Researcher: The target is the thiol reductase thioredoxin of Ligilactobacillus salivarius: MYNYFRNYQYKKRIKKCEKLKEISIHQFKDLLNNEKKEFVLLGRPNCIYCRKYLPKIISSLEKNNISAYYLNVEEIPVEEGKEMFDKIKIEWLPSLIWIRSKNKVEILNTYSSSSAISLWLKGTLQLK

The starting binder is a nanobody, numbered sequentially along its chain: QVQLVESGGGLVQAGGSLRLSCAASGFTFNIHQMAWYRQAPGKEREWVAAIDVATDSTRYADSVKGRFTISRDNAKNTVYLQMNSLKPEDTAVYYCNVVVFPGGLLYVDYWGQGTQVTVSA

The two are predicted to dock like this:
Amino acid sequence: MYNYFRNYQYKKRIKKCEKLKEISIHQFKDLLNNEKKEFVLLGRPNCIYCRKYLPKIISSLEKNNISAYYLNVEEIPVEEGKEMFDKIKIEWLPSLIWIRSKNKVEILNTYSSSSAISLWLKGTLQLK
Amino acid sequence: QVQLVESGGGLVQAGGSLRLSCAASGFTFNIHQMAWYRQAPGKEREWVAAIDVATDSTRYADSVKGRFTISRDNAKNTVYLQMNSLKPEDTAVYYCNVVVFPGGLLYVDYWGQGTQVTVSA
Repeated sequence: MYNYFRNYQYKKRIKKCEKLKEISIHQFKDLLNNEKKEFVLLGRPNCIYCRKYLPKIISSLEKNNISAYYLNVEEIPVEEGKEMFDKIKIEWLPSLIWIRSKNKVEILNTYSSSSAISLWLKGTLQLK
Repeated sequence: QVQLVESGGGLVQAGGSLRLSCAASGFTFNIHQMAWYRQAPGKEREWVAAIDVATDSTRYADSVKGRFTISRDNAKNTVYLQMNSLKPEDTAVYYCNVVVFPGGLLYVDYWGQGTQVTVSA
């Protein structure tokens, strides 16, 4: 019915990546409220674009020695997350974001080239 | 064309019951979630209850837990809200909400026009 094998491979790739640490919606809300200047990758296993672009994103994090959190939005009840994602203007997946201040984020176009992603990561980290 | 049609609202005395229905049609993507929201005059729209279509898992706002039950008819794409032990504080326009996951979008949702529920003391 749905792509169980591809979803499993996606989840396994997240878990094996030392540069990604999976967090809950509660932990993500804490990051926003406490204005923690961190990178967060948002995705879901049932998103073909998340599965397609994850290897590029992981490679960019590893090559630049930059860590990020991972938030699986598929497991978040819509009523708990939608208002927050609307407020910080997350519309597309996958999204790699930088928490700038309370409820304000910078969003990377993850469909960009690997070099554009690397420039964004390094430039944004300098603002920490 | 997408349609959400609510029905079942009305006037009821405190302690009474009502059953709301919302018939969903015209969707080209699989529905992920069906939900009820409400909006009282002068207040923000608030979530009441939700049901996940794949699992039939249900969730409720604390203010209605134990009094309201969300359910659905799989064959008809219809969601219900059984409201028991109604209070004047439940007075609101009740809205049906349907969420789909199309492609790479985070959420796409649709809203009904609403049905009035009035609970008199």

Where do they meet?

Modeller: The nanobody's CDR3 lies against the target's loop residues Arg44 and Ile90 to Leu93, and its helical residues Val73, Val78, Lys82 and Phe85. CDR2 and the framework reach the target's Glu79. All structures and binding effects here are computed, with no experimental test. Each step alters only the binder and is compared with the parent, the best design so far.

Researcher: Take F101L+L105A+Y107I in CDR3. Phe101 rests on the target's Arg44, Leu105 on Trp92 with a backbone hydrogen bond to Arg44, and Tyr107 on Val78 and Lys82. Tell me if this compromises binding.

Modeller: Yes, predicted binding is compromised, and no reliable pose emerges. All three side chains shrink, which may leave too little surface against the target.

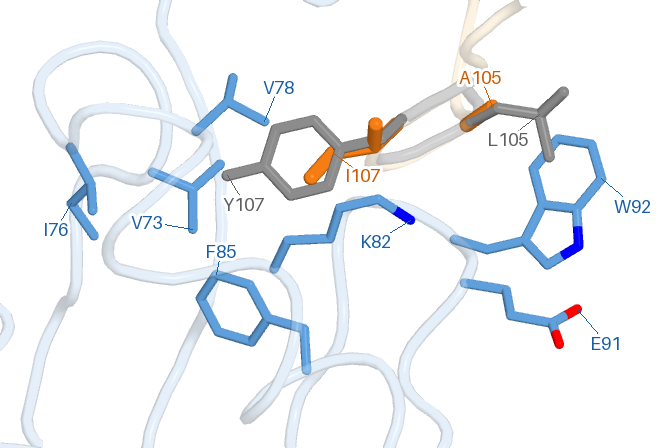
Y107I and L105A near the target's Val78, Lys82 and Trp92, with old side chains gray, new ones orange and target residues blue. These views use one predicted model apiece and draw its polar contacts as dashes; the text goes by what most predictions agree on, which may be fewer bonds.

Researcher: In R59M+L106K+D109L, Arg59 of CDR2 starts with a salt bridge to the target's Glu79, and Asp109 of CDR3 with one to Lys82. Leu106 nestles among the target's Val73, Phe85, Ile90, Glu91 and Leu93. Predict the outcome for complex formation.

Modeller: It is predicted to be strongly disfavoured, with the binder's placement uncertain. Removing two charge pairs and putting lysine in a largely hydrophobic pocket could each be costly.

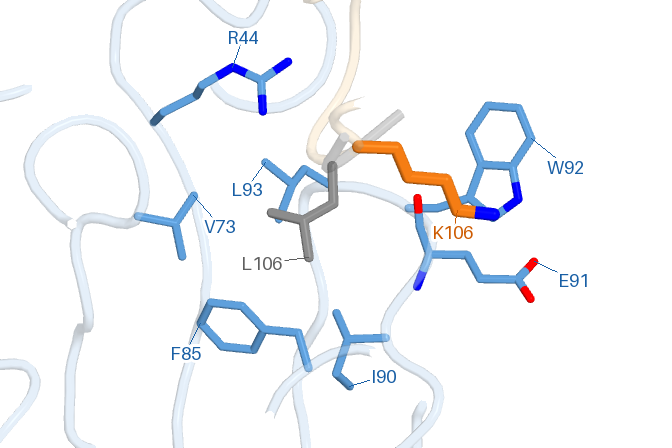
L106K, overlaid on the parent's pose, among the target's Val73, Phe85, Ile90 and Leu93.

Researcher: Suppose L105W+L106M+Y107M were present, replacing the side chains on the target's Trp92, in that pocket and on Val78. Would this be a poorer binder?

Modeller: Yes, a much poorer one in the prediction, without a dependable pose. The replacements are all hydrophobic, so shape may matter as well as greasiness.

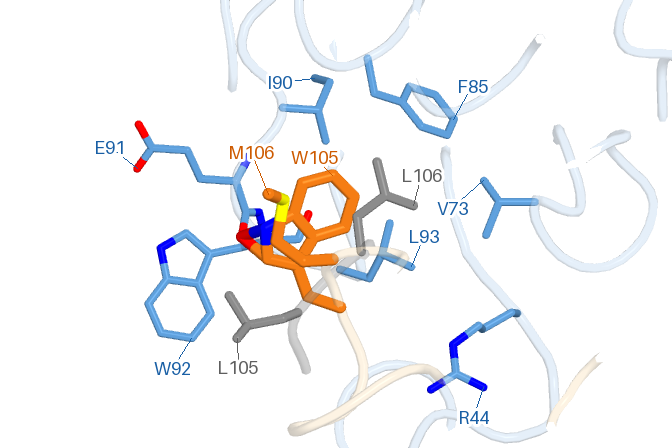
L106M and L105W near the target's Phe85, Ile90 and Trp92.

Researcher: F101S+G104P+D109N changes the contact with the target's Arg44, the glycine whose backbone bonds to Leu93, and the partner of Lys82. Real talk, is it bad news?

Modeller: Yes, predicted binding suffers badly, and the arrangement is unresolved. Proline restricts the backbone and has no amide hydrogen to donate, while asparagine cannot make a salt bridge. Either might contribute.

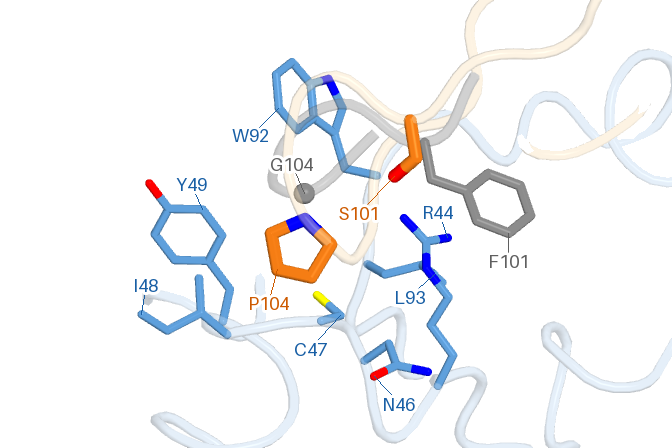
G104P and F101S, overlaid on the parent's pose, near the target's Arg44 and Leu93.

Researcher: Ala50 in CDR2 only grazes the target's Glu79, Leu105 lies on Trp92, and Leu106 fills the pocket. Tell me if A50L+L105H+L106D compromises binding.

Modeller: Yes, severely, according to the prediction, which settles on no pose. Burying aspartate's charge where leucine sat is a plausible cause, though it isn't tried alone.

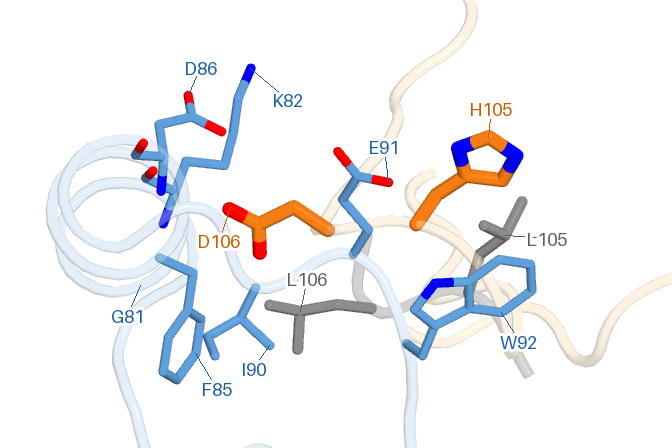
L106D and L105H near the target's Phe85, Ile90 and Trp92.

Researcher: Predict the outcome of V99M+F101Q+Y107E. In CDR3, Val99 and Tyr107 both lean on the target's Val78, and Phe101 on Arg44.

Modeller: Complex formation is predicted to be heavily disfavoured, and no contacts can be trusted. Glutamate might seem a partner for the target's Lys82, but it probably covers nonpolar Val78 poorly.

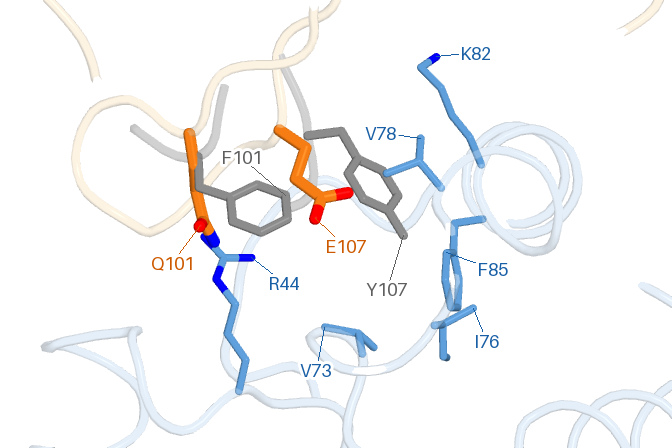
Y107E and F101Q, overlaid on the parent's pose, near the target's Arg44, Val78 and Lys82.

Researcher: Suppose R59Y+F101P+Y107F replaced the residues facing the target's Glu79, Arg44 and Val78, respectively. A poorer binder?

Modeller: Yes, predicted to be far poorer, with no clear way of docking. Phenylalanine keeps the ring at 107, so the lost charge at 59 or a proline constraining CDR3 may matter more.

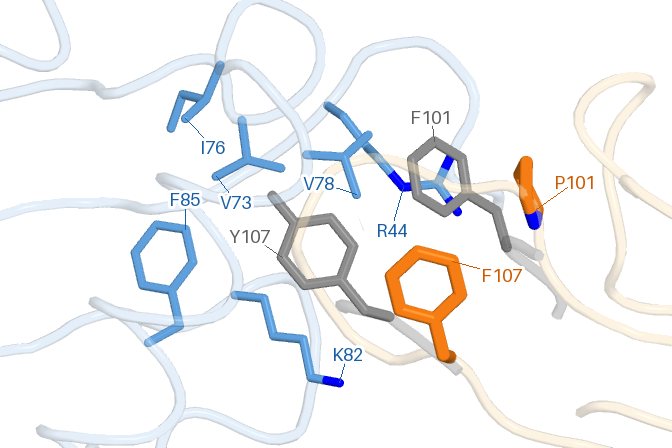
Y107F and F101P near the target's Arg44, Val78 and Lys82.

Researcher: F101L+L106S+Y107W alters the Arg44 contact, the pocket leucine and the tyrosine on the target's Val78 and Lys82. Is that bad news?

Modeller: Yes, expected binding falls sharply, and the pose is doubtful. Serine is small and polar, so it would likely leave the pocket underfilled, and a bigger ring next door may not compensate.

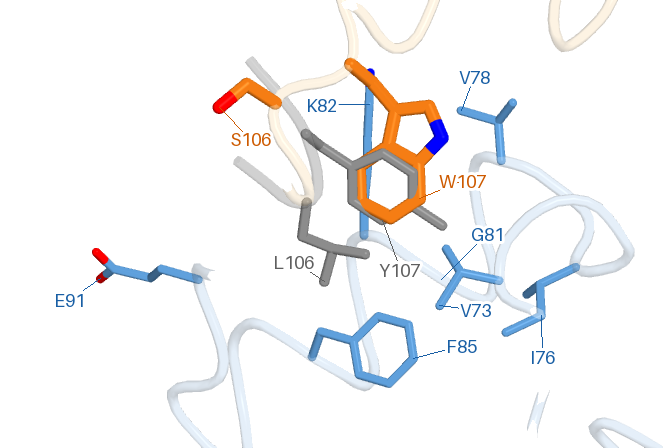
Y107W and L106S near the target's Val73, Val78, Lys82 and Phe85.

Researcher: Tell me if R59S+F101R+G103L compromises binding. Arg59 pairs with the target's Glu79, Phe101 touches Arg44, and Gly103 in CDR3 skims Arg44, Cys47 and Tyr49.

Modeller: It does, greatly, in the prediction, and no convincing complex forms. A salt bridge is forfeited, the new arginine could repel the target's Arg44, and leucine may crowd the loop.

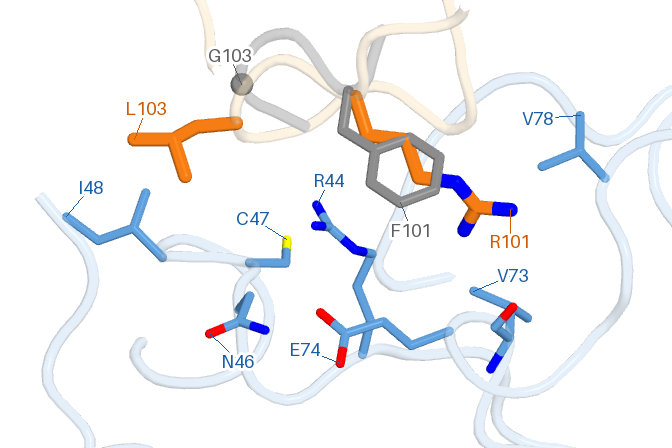
F101R and G103L near the target's Arg44, Cys47 and Ile48.

Researcher: Predict the outcome of F29D+F101L+V108R. Phe101 lies against the target's Arg44, while Phe29 in CDR1 and Val108 in CDR3 make no lasting contact.

Modeller: Complex formation is predicted to be strongly favoured, and this becomes the parent. Leu101 still meets Arg44, and neither Asp29 nor Arg108 steadily touches the target. Elsewhere, the binder's Asn97 gains a hydrogen bond to the target's Lys82, Pro102 gains a backbone bond to Arg44, and Leu105 now also touches Glu91. The loop may be seated better, but no single substitution can be credited. F101L also appears in two steps that fare worse.

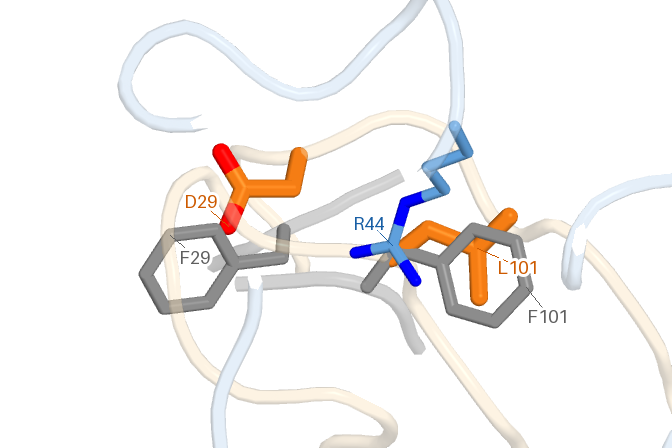
F101L and F29D, with the target's Arg44.

Researcher: Suppose this parent carried H32Q+L101F+G104V. His32 in CDR1 brushes the target's Val78, Leu101 meets Arg44, and Gly104 bonds to the Leu93 backbone. Would it be poorer?

Modeller: Yes, much poorer by prediction, with no reliable pose. Valine may restrict a backbone shape that glycine allows, although the return of Phe101 and the CDR1 change cloud that reading.

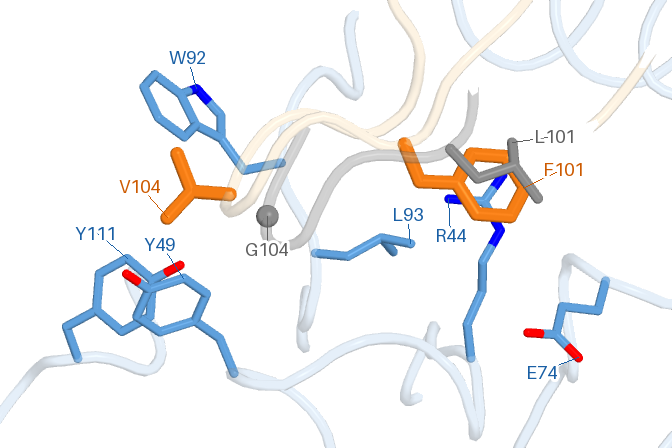
G104V and L101F near the target's Arg44, Tyr49, Trp92 and Leu93.

Researcher: H32Q+D52H+G104V changes the same light Val78 contact and the same glycine, plus Asp52 of CDR2, which has no regular target partner. Bad news?

Modeller: Yes, predicted binding again drops steeply and the placement is unclear. Leu101 is retained here, which points suspicion toward the shared H32Q and G104V.

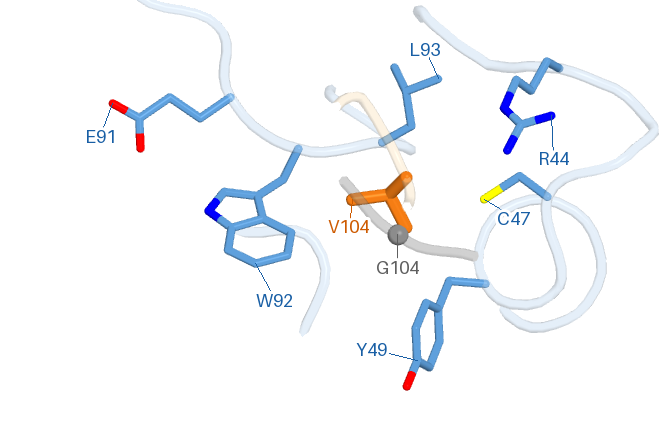
G104V near the target's Tyr49, Trp92 and Leu93.

Researcher: Tell me if T28N+D56G+G104V compromises binding. Thr28 in CDR1 and Asp56 in CDR2 have no persistent contacts, and Gly104 has its bond to the target's Leu93.

Modeller: Yes, predicted binding is weaker, though less drastically. Val104 keeps the backbone bond and adds contact with the target's Tyr49 and Trp92, while the binder's Leu105 loses Glu91. Asn28 and Gly56 stay uninvolved. Valine can be accommodated, then, but may nudge its neighbour out of place.

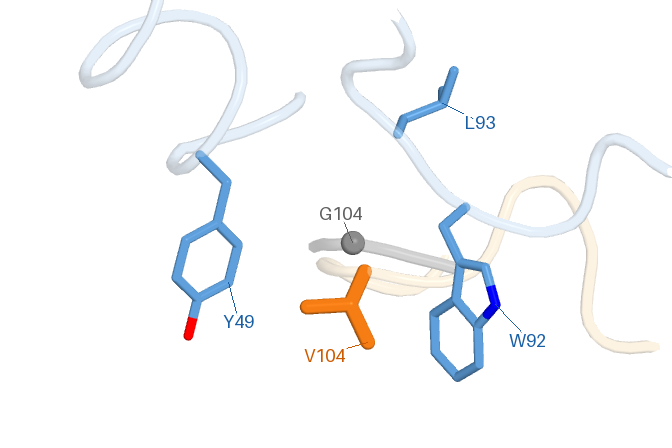
G104V beside the target's Tyr49, Trp92 and Leu93.

Researcher: Predict the outcome of L101N+L105I+D109E. Leu101 touches the target's Arg44, Leu105 touches Glu91 and Trp92 and bonds to Arg44 through its backbone, and Asp109 pairs with Lys82.

Modeller: Complex formation is predicted to be favoured, so these substitutions join the parent. Asn101 still contacts Arg44, Ile105 keeps only Trp92, and Glu109 preserves the salt bridge. The hydrogen bonds from the binder's Asn97 and Pro102 disappear. Glutamate's longer reach might suit Lys82, but the contacts don't explain the gain.

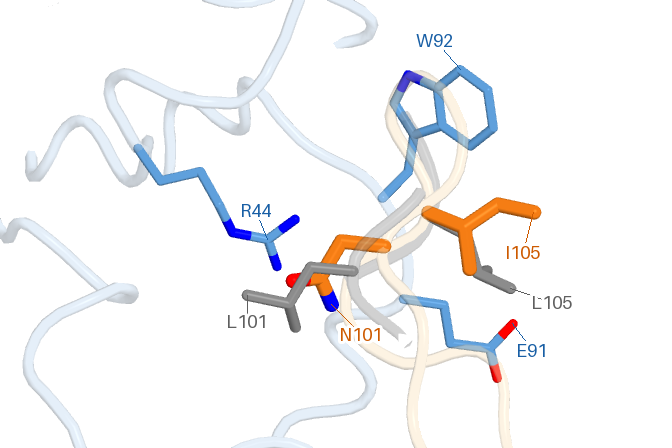
L105I and L101N near the target's Arg44, Glu91 and Trp92.

Researcher: Suppose N30L+G103V+G104N were added. Asn30 in CDR1 grazes the target's Met1, Gly103 grazes Cys47, Ile48 and Tyr49, and Gly104 bonds to Leu93. A poorer binder?

Modeller: Yes, predicted to be far poorer. Leu30 makes no stable contact, Val103 presses on the target's Ile48 and Tyr49, and Asn104 touches Tyr49 and Trp92 while keeping its backbone bond. The binder's Pro102 regains its bond to Arg44, but Gln33 loses a hydrogen bond to Glu79 and Tyr107 leaves Gly81. Bulk at the two glycines may shift the binder away from contacts elsewhere.

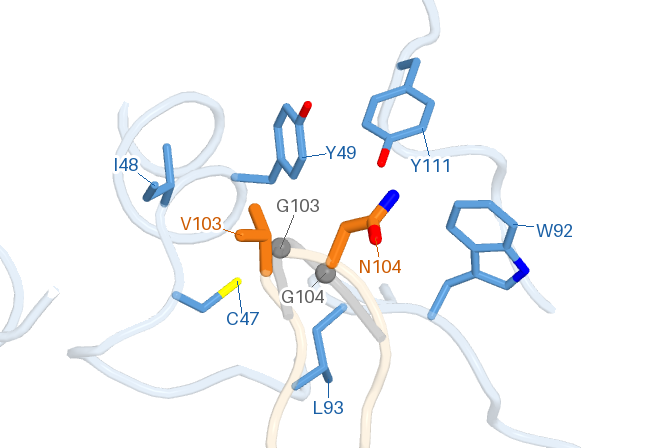
G104N and G103V near the target's Ile48, Tyr49 and Trp92.

Researcher: G104S+L106T+Y107R replaces the glycine bonded to the target's Leu93, the pocket leucine, and the tyrosine across Val78, Gly81 and Lys82. Is binding in trouble?

Modeller: Yes, the predicted loss is large, with no trustworthy pose. Threonine is probably too short and polar for the pocket, and arginine would bring positive charge near the target's Lys82.

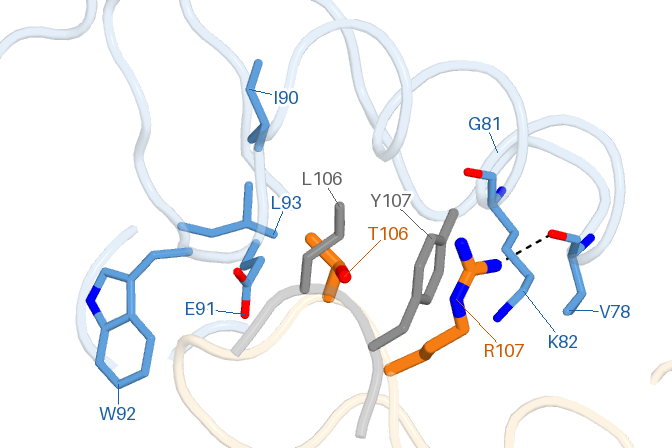
L106T and Y107R near the target's Val78, Lys82, Ile90 and Leu93.

Researcher: Tell me if V99F+I105V+Y107H compromises binding. Val99 sits on the target's Val78, Ile105 on Trp92, and Tyr107 on Val78, Gly81 and Lys82.

Modeller: Yes, predicted binding is much weaker, and the pose is undetermined. Phenylalanine may crowd Val78, while valine and histidine offer less nonpolar surface than the residues they replace.

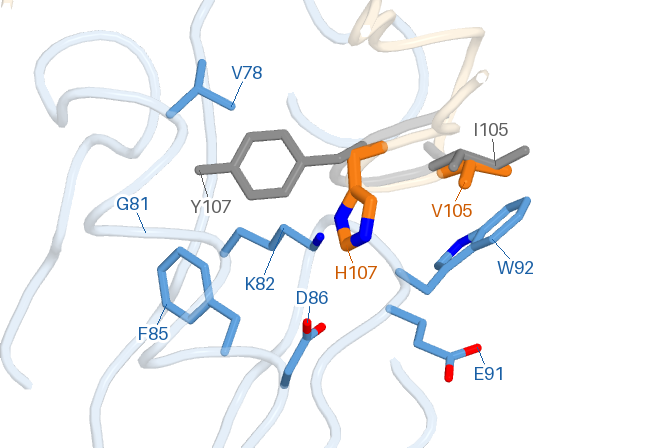
Y107H and I105V near the target's Val78, Lys82 and Trp92.

Researcher: Which design comes out best overall?

Modeller: The one carrying F29D+F101N+L105I+V108R+D109E. It is predicted to bind far better than the start, though its interface is modelled with only moderate confidence. Its sequence is: QVQLVESGGGLVQAGGSLRLSCAASGFTDNIHQMAWYRQAPGKEREWVAAIDVATDSTRYADSVKGRFTISRDNAKNTVYLQMNSLKPEDTAVYYCNVVVNPGGILYREYWGQGTQVTVSA

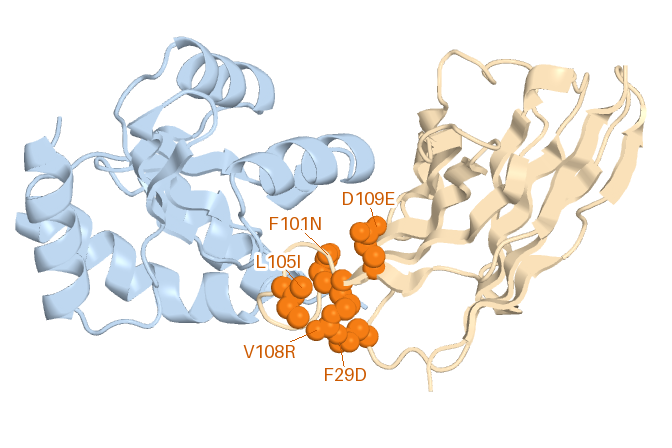
The final complex, with the target pale blue, the binder pale orange and side chains that differ from the start as orange spheres.

Researcher: What does this target want from a binder?

Modeller: The predictions favour a CDR3 anchored by Leu106, its side chain among the target's Val73, Phe85, Ile90 and Leu93 and its backbone bonded to Arg44 and Glu91. Around it they favour glycines at 103 and 104, a branched aliphatic residue at 105 on the target's Trp92, and Val99 and Tyr107 over Val78. Position 101, against Arg44, need not be aromatic: leucine and asparagine both appear in improved designs.

They also favour complementary charges, with Arg59 facing the target's Glu79 and an acidic residue at 109 facing Lys82. In the final model, the binder's Gln33 and Trp47 also engage Glu79, and Tyr37 hydrogen-bonds to Lys82.

Substitutions always come in threes, so the case for any one position is an inference. Still, every variant that replaces Leu106, Tyr107, Val99 or either glycine, or removes the charge at 59 or 109, is predicted to bind worse. The predictions favour avoiding those changes, even where a larger side chain adds contacts.